# A nanobody against an ArsR/SmtB family metalloregulator

The target is a metalloregulator ArsR/SmtB family transcription factor from Rhizobiaceae.

Target sequence: MRDDPGSVFNEPALFLQALANGRRLHVLTLLNQAEWDVTSLAAAVGLSQSALSQHLAKLKAAGLVTIRREAQTIWYRCNSKAVNDILMLLALKFHVPADTSEAA

Starting nanobody, numbered sequentially along the chain: EVQLVESGGGLVQPGGSLRLSCAASGFTISTYNMAWFRQAPGKEREFVAESLSTGLTFYGASVVGRFTMSRDDSKNTVYLQMNSLRAEDTAVYYCAAIDIRRRPSPPLYWGQGTLVTVSS

This is the structural model for those sequences.
Amino acid sequence: MRDDPGSVFNEPALFLQALANGRRLHVLTLLNQAEWDVTSLAAAVGLSQSALSQHLAKLKAAGLVTIRREAQTIWYRCNSKAVNDILMLLALKFHVPADTSEAA
Amino acid sequence: EVQLVESGGGLVQPGGSLRLSCAASGFTISTYNMAWFRQAPGKEREFVAESLSTGLTFYGASVVGRFTMSRDDSKNTVYLQMNSLRAEDTAVYYCAAIDIRRRPSPPLYWGQGTLVTVSS
Repeated sequence: MRDDPGSVFNEPALFLQALANGRRLHVLTLLNQAEWDVTSLAAAVGLSQSALSQHLAKLKAAGLVTIRREAQTIWYRCNSKAVNDILMLLALKFHVPADTSEAA
Repeated sequence: EVQLVESGGGLVQPGGSLRLSCAASGFTISTYNMAWFRQAPGKEREFVAESLSTGLTFYGASVVGRFTMSRDDSKNTVYLQMNSLRAEDTAVYYCAAIDIRRRPSPPLYWGQGTLVTVSS
């Protein structure tokens, strides 16, 4: 028995749930820009490696990050267009008029 | 050679304001992510704010609503406006730059830091 089986909103809700954390949004913006190993990414976002690894595990479970192995290093990346589009919408909602007006 | 020089630190009373500057040389900030971190004595370095090369800005939870980061590309400088300062904001503040165009793991560069002391 499923209260809302096959709802077209179930997958979008799980996607948004994975993004509903300020630390994970920050991590995703960097992973959308480049590949990162855990040590370098932890330094760039200001988290311990342990805390970052927990966030990366949640993102990987949600299918939002991919890994590539090179020798002894694991490289993380986010190539999701959906994540990129959401980050752009958030920029428009919360940042764009103040930060981008100086370029004009 | 990449260099970042912070300025604007000093002594300020609780509730006061300061504006920090970070002048960059050896690169153009427009293609970099620029960030502020801080480190209080005996504590780990803490993320304060980051302005991505795309214009998107993020703040640490402890400073959101009180601090504002901005860029001035014509002066190759980033700023941190700090309002409603508290004793717990006392720290050395570091500017950082990330060369997002280099891969894998874009290089992270640090300034020397500027001291902010919030005390009555």

All structures and binding outcomes here are computed predictions, and none has been measured experimentally.

## CDR3 and the target's W36 region

Step 1 introduces I98F+R103L into the nanobody, and the calculation strongly disfavors it. In the parent sequence (the best design so far), I98 rests against target W36, while R103 hydrogen bonds to the backbone of target Q33 and touches A34. The variant has no reliable predicted pose. Leucine cannot make a side-chain hydrogen bond, and phenylalanine may crowd the tryptophan, so either mutation could be responsible.

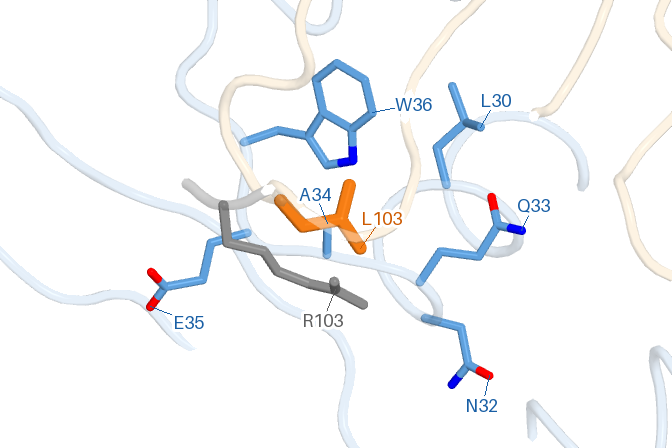
R103L overlaid on the parent's pose near target Q33, A34 and W36, with the old side chain gray, the new one orange and target residues blue. Throughout, dashed lines are the polar contacts of just the one model drawn; the text follows the consensus of the predictions, so the two can differ.

Step 2, L56V+I98W, is also heavily disfavored. Binder L56, in CDR2, normally touches target A91 and H95. Valine shortens that side chain, while tryptophan greatly enlarges the one facing target W36, and the model cannot place the resulting nanobody with confidence. Both aromatic replacements of I98 have now fared badly, hinting at limited room, although neither is tested alone.

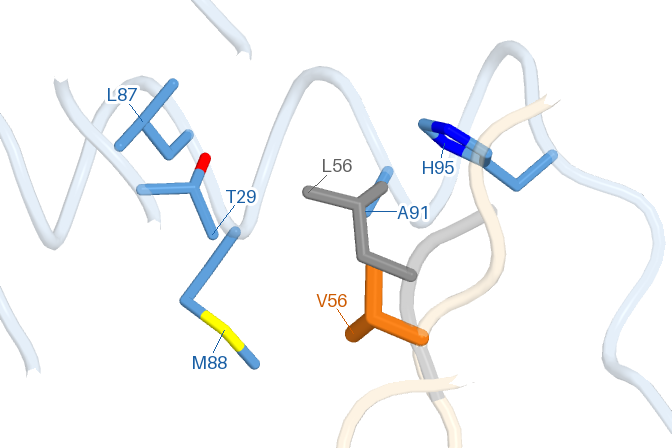
L56V beside target T29, A91 and H95.

In step 3, S105N+P106V is disfavored by a wide margin. The parent's S105 hydrogen bonds to the backbone of target E35 and to both the backbone and side chain of D37, and it lies against W75. Its neighbor P106 meets target A34 and W36. No dependable pose remains, perhaps because this close fit needs a short polar side chain followed by a rigid proline.

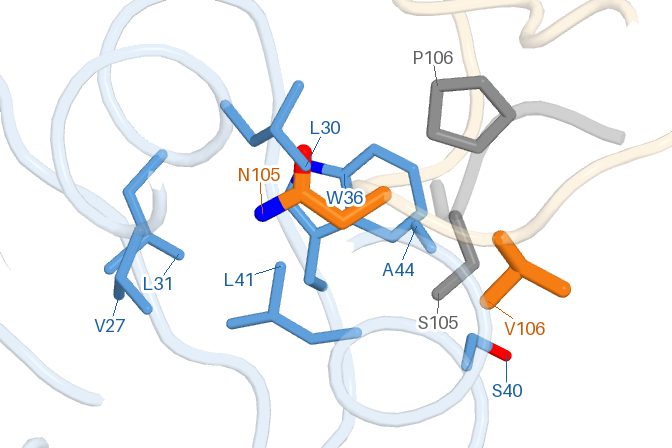
S105N+P106V overlaid on the parent's pose, with target L30, W36, S40 and A44.

## CDR2 and the surfaces around target H26, Q33 and H95

Step 4 makes L56V+T57L, which the calculation favors. V56 keeps the contact with target A91 but gives up the one with H95, and L57 only grazes H95, as threonine did. These contacts do not explain the gain, and it cannot be assigned to either mutation. Valine is evidently acceptable at 56 in this setting, which points to I98W as the likelier problem in step 2. Both mutations enter the parent sequence.

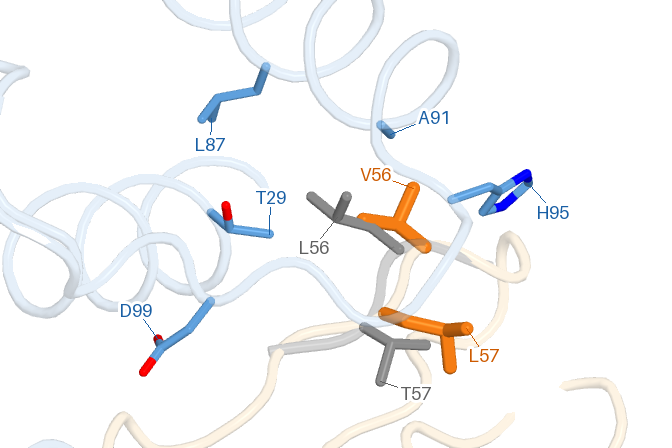
L56V+T57L near target A91, H95 and D99.

Step 5 tries V56T+P104G and is sharply disfavored. Binder V56 offers a nonpolar surface to target A91, and the P104 ring sits against target W75. Threonine has roughly valine's shape but adds a hydroxyl, while glycine removes the ring and frees the backbone. Either loss of hydrophobic contact could explain why the predicted pose becomes uncertain.

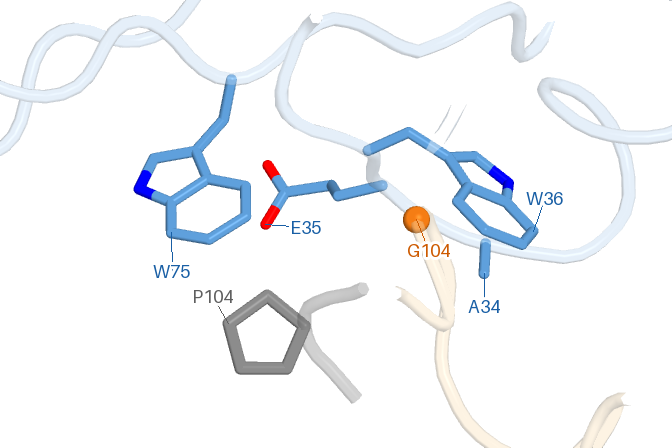
P104G overlaid on the parent's pose, beside target E35, W36 and W75.

The calculation strongly disfavors step 6, E50S+S53P. Binder E50 hydrogen bonds to target H26, whereas S53 only brushes target Q33. Serine is probably too short to reach the histidine from position 50, and proline may distort CDR2. The variant yields no trustworthy complex that could separate these explanations.

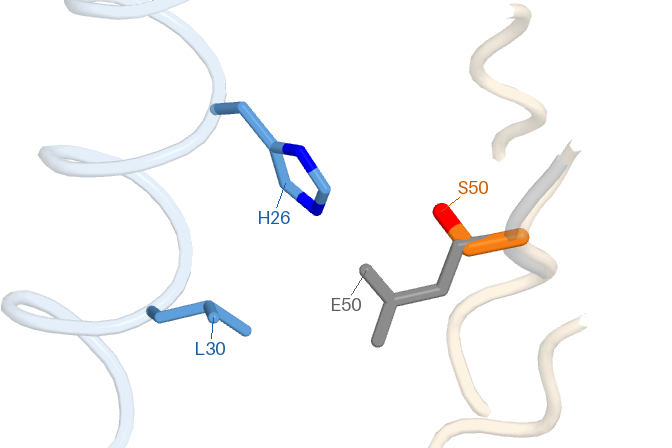
E50S overlaid on the parent's pose, with target H26 and L30.

Step 7, Y59I+R103Y, is likewise greatly disfavored, with no clear binding pose. Binder Y59 has no consistent target contact, though it may support the nanobody's own structure. Tyrosine at 103 can donate a hydrogen bond, but its stiff ring may not reach the backbone of target Q33 as the flexible arginine does.

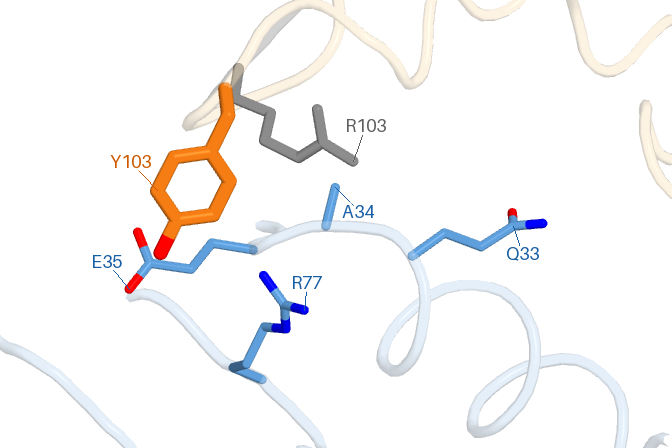
R103Y near target Q33, A34, E35 and R77.

With G55A+F58G, step 8 is strongly disfavored. The backbone of binder G55 hydrogen bonds to target H95, and F58 covers target H26 and T29. Glycine at 58 strips away that covering surface, while alanine at 55 may resist a backbone shape that glycine adopts easily. The model no longer settles on a pose.

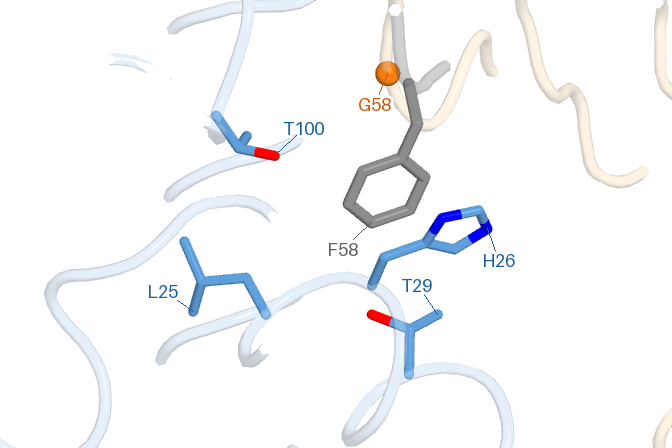
F58G overlaid on the parent's pose, against target L25, H26 and T29.

## The target's Q33 to D37 segment and the H26/T29 patch

Step 9 combines R103L+S105N, and the calculation again disfavors the result heavily. The mutations alter the binder side chains that hydrogen bond to target Q33 and D37, and no convincing complex forms. Asparagine is polar, but its longer reach may misplace the loop. Each mutation has appeared before with a different partner, which casts suspicion on both without isolating either.

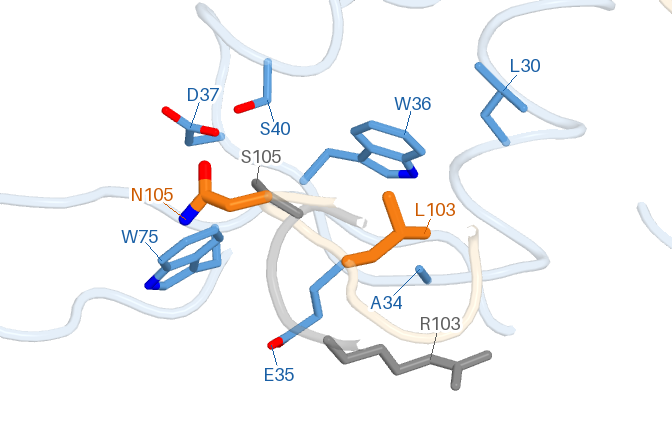
R103L+S105N overlaid on the parent's pose, along target A34, E35, D37 and W75.

G55D+P106A, in step 10, is disfavored by a large margin and leaves the pose unresolved. As in step 8, the glycine whose backbone bonds to target H95 gains a side chain, this time a charged one. Alanine at 106 offers target A34 and W36 less surface than proline does, and it probably loosens CDR3 as well.

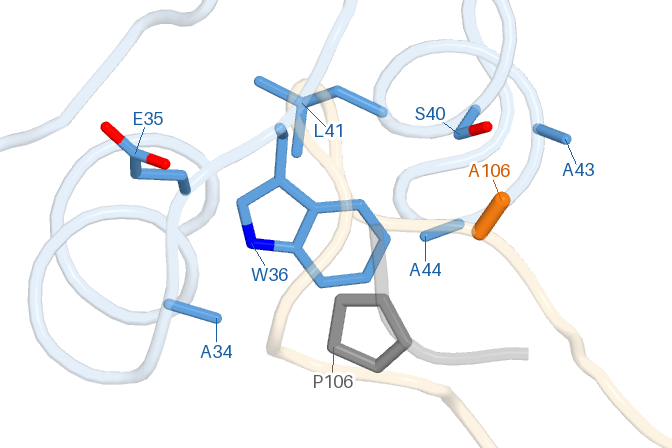
P106A overlaid on the parent's pose, near target A34, W36 and A44.

Step 11 introduces F58M+P107A and is strongly favored by the calculation. M58 touches target H26 and T29, just as phenylalanine did, and neither proline nor alanine at 107 makes a steady target contact. The differences appear elsewhere: binder framework residue F37 now reaches target A44, while binder S105 loses its hydrogen bonds to the backbone of target E35 and D37 but keeps the one to the D37 side chain.

A flexible methionine may fit the patch better, or removing the proline may let CDR3 settle differently. The step does not distinguish these possibilities, but it shows that a design can lose hydrogen bonds and still improve in predicted binding. Both mutations are carried into the parent sequence.

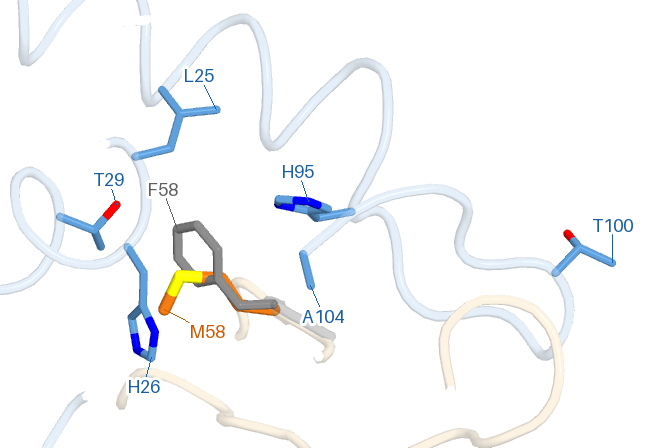
F58M beside target L25, H26, T29 and H95.

Step 12, M58T+P106R, is severely disfavored. Threonine is shorter and more polar than the methionine lying across target H26 and T29. Arginine puts a long, charged chain where proline fits against target A34 and W36. Both plausibly spoil a nonpolar contact, and the model finds no reliable arrangement.

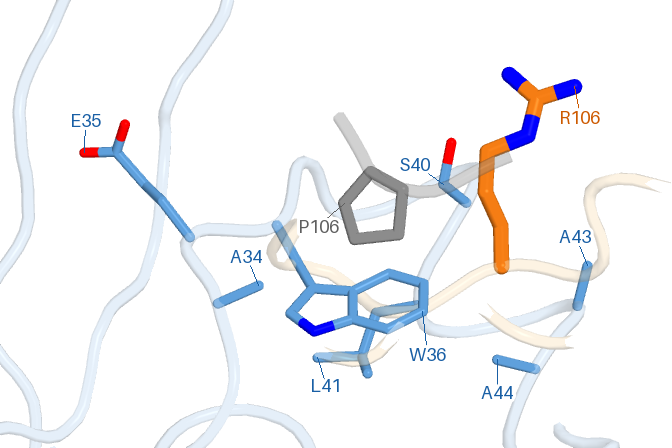
P106R overlaid on the parent's pose, with target A34, W36 and S40.

## CDR3 along target W36, A43, A44 and W75

In step 13, the calculation strongly disfavors S105L+L108Q. In the current parent sequence, S105 bonds to target D37 beside W75, and L108 nestles against target W36, A43 and A44. The mutations put a hydrophobic group at the hydrogen-bonding position and a polar amide at the hydrophobic one. Either mismatch could account for the lack of a credible pose.

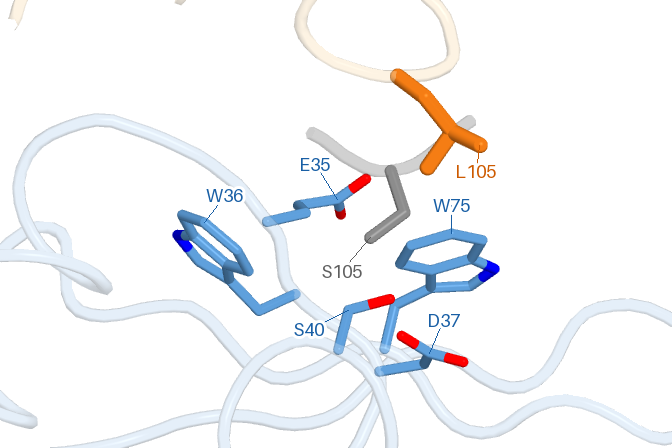
S105L near target E35, D37 and W75.

Step 14 pairs P106S+L108Q and is also heavily disfavored, with no secure placement on the target. Binder P106 and L108 both lean on target W36, each with alanines of the target alongside. Making both polar probably asks the interface to bury groups that would be better satisfied in water.

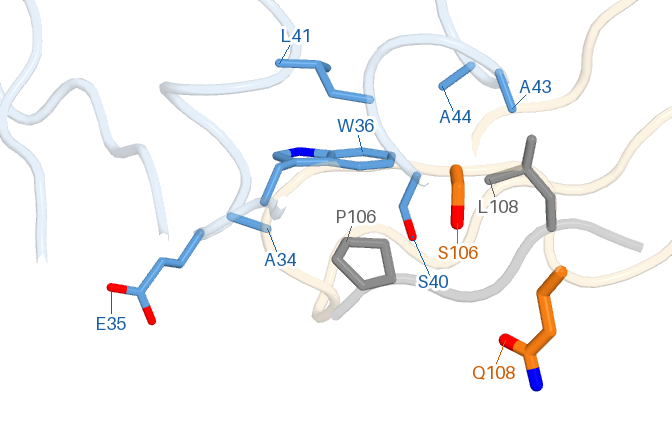
P106S+L108Q overlaid on the parent's pose, around target A34, W36, A43 and A44.

Y59F+I100G makes step 15, which is greatly disfavored. The first mutation only removes a hydroxyl from a residue with no lasting target contact. The second deletes the side chain that rests on target Q33 and makes CDR3 more flexible. I100G seems the likelier reason the pose becomes unreliable, though it is not tested separately.

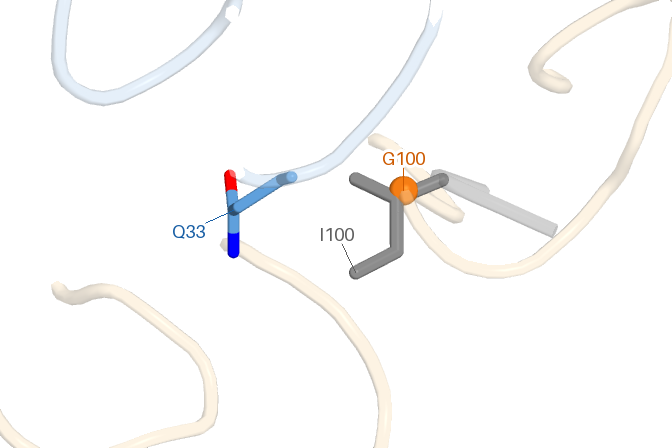
I100G overlaid on the parent's pose, beside target Q33.

The calculation disfavors step 16, P104L+L108F, by a wide margin. Both positions stay hydrophobic, yet no well-defined complex results. Leucine lacks the ring that proline presents to target W75, and phenylalanine may be too broad for the space by target W36, A43 and A44. Shape appears to matter here as well as hydrophobicity.

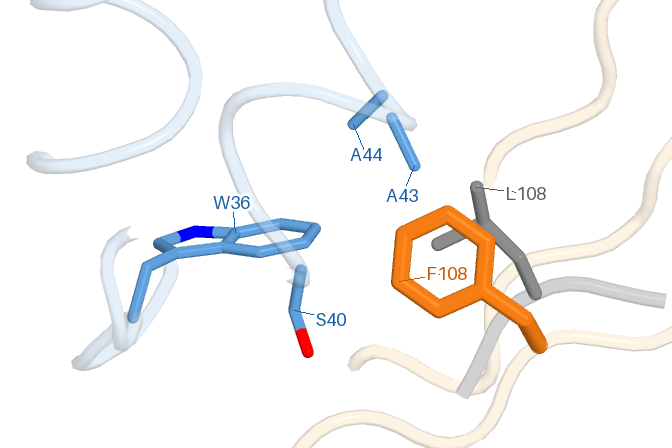
L108F against target W36, S40, A43 and A44.

## The target's H26 helix and the neighboring loop

Step 17, E50R+P106I, is strongly disfavored. Arginine reverses the charge of the binder residue that hydrogen bonds to target H26, and its side chain cannot accept a hydrogen bond as glutamate does. Isoleucine keeps position 106 nonpolar beside target A34 and W36 but gives up proline's backbone constraint. As with every other replacement tried at 106, the pose is uncertain.

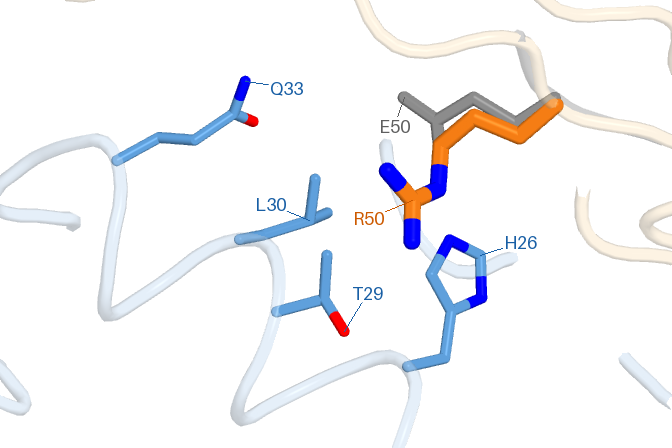
E50R overlaid on the parent's pose, near target H26, T29, L30 and Q33.

Step 18 tests L52I+M58F, and the calculation disfavors it, though less severely. I52 touches target T29 as leucine did, and the restored F58 keeps H26 and T29 while adding target L25. The extra contact does not bring a better outcome, so the contacts alone do not explain this result. It is consistent with a preference for methionine at 58, but isoleucine's different branching at 52 could also be the cause.

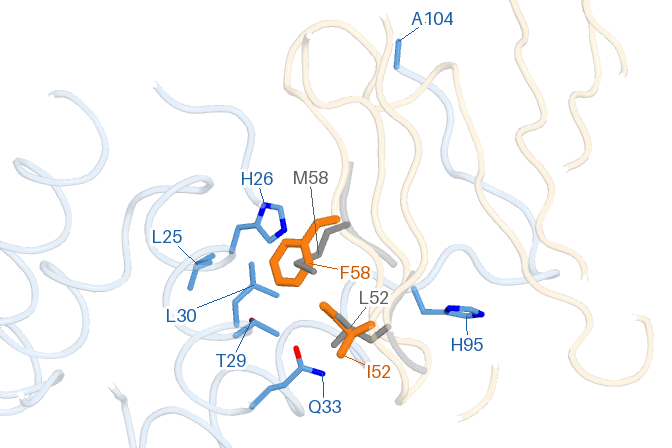
L52I+M58F beside target L25, H26, T29 and Q33.

In step 19, S105T+L108G is heavily disfavored and gives no dependable pose. Threonine retains a hydroxyl that could bond to target D37 but adds a methyl group near W75. Glycine removes the whole side chain that meets target W36, A43 and A44. That larger loss might be enough by itself, so threonine's effect remains unclear.

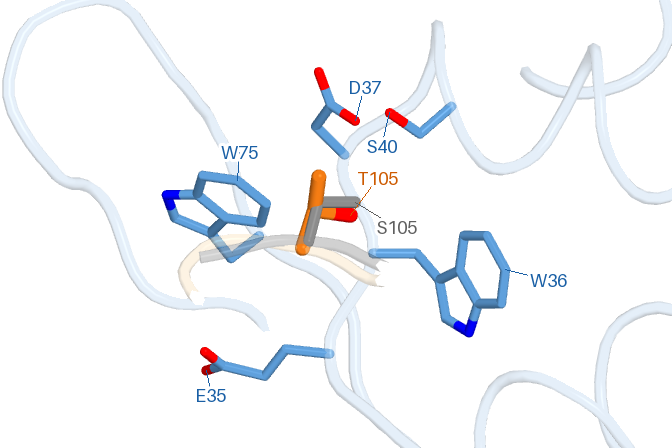
S105T near target E35, D37 and W75.

## The resulting interface

The best design is the one from step 11, carrying L56V+T57L+F58M+P107A. The calculation strongly favors it over the starting nanobody and models its interface with confidence.

Its sequence is: EVQLVESGGGLVQPGGSLRLSCAASGFTISTYNMAWFRQAPGKEREFVAESLSTGVLMYGASVVGRFTMSRDDSKNTVYLQMNSLRAEDTAVYYCAAIDIRRRPSPALYWGQGTLVTVSS

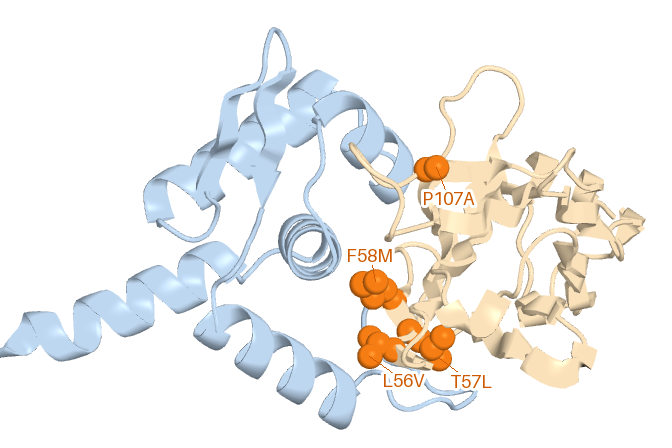
The whole final complex, with the target pale blue, the binder pale orange and the side chains that differ from the start as orange spheres.

The predictions favor a binder that surrounds target W36 with closely fitting nonpolar side chains, here I98, P106 and L108. Binder L108 also reaches target A43 and A44, framework F37 meets target A44 and G46, and P104 rests on target W75. A small hydrogen-bonding residue, S105, suits the position between target D37 and W75. Target Q33 takes a hydrogen bond from binder N33 and a nonpolar contact from I100.

At target H26 and T29, the favored arrangement is a hydrogen bond from binder E50 with hydrophobic cover from F47, L52 and M58. At the edge of the site, binder V56, L57 and T68 touch target A91, P97 and D99, respectively.

The calculation disfavors variants with aromatics at binder position 98, polar, aromatic or absent side chains at 108, larger residues at 105, or glycine or threonine at 58. It also disfavors those that replace E50, G55, I100, R103, P104 or P106. Because every step changes two residues, these warnings are inferences from pairs. The predicted gains come from keeping the CDR3 contact residues while making modest nonpolar changes at 56 to 58 and at 107.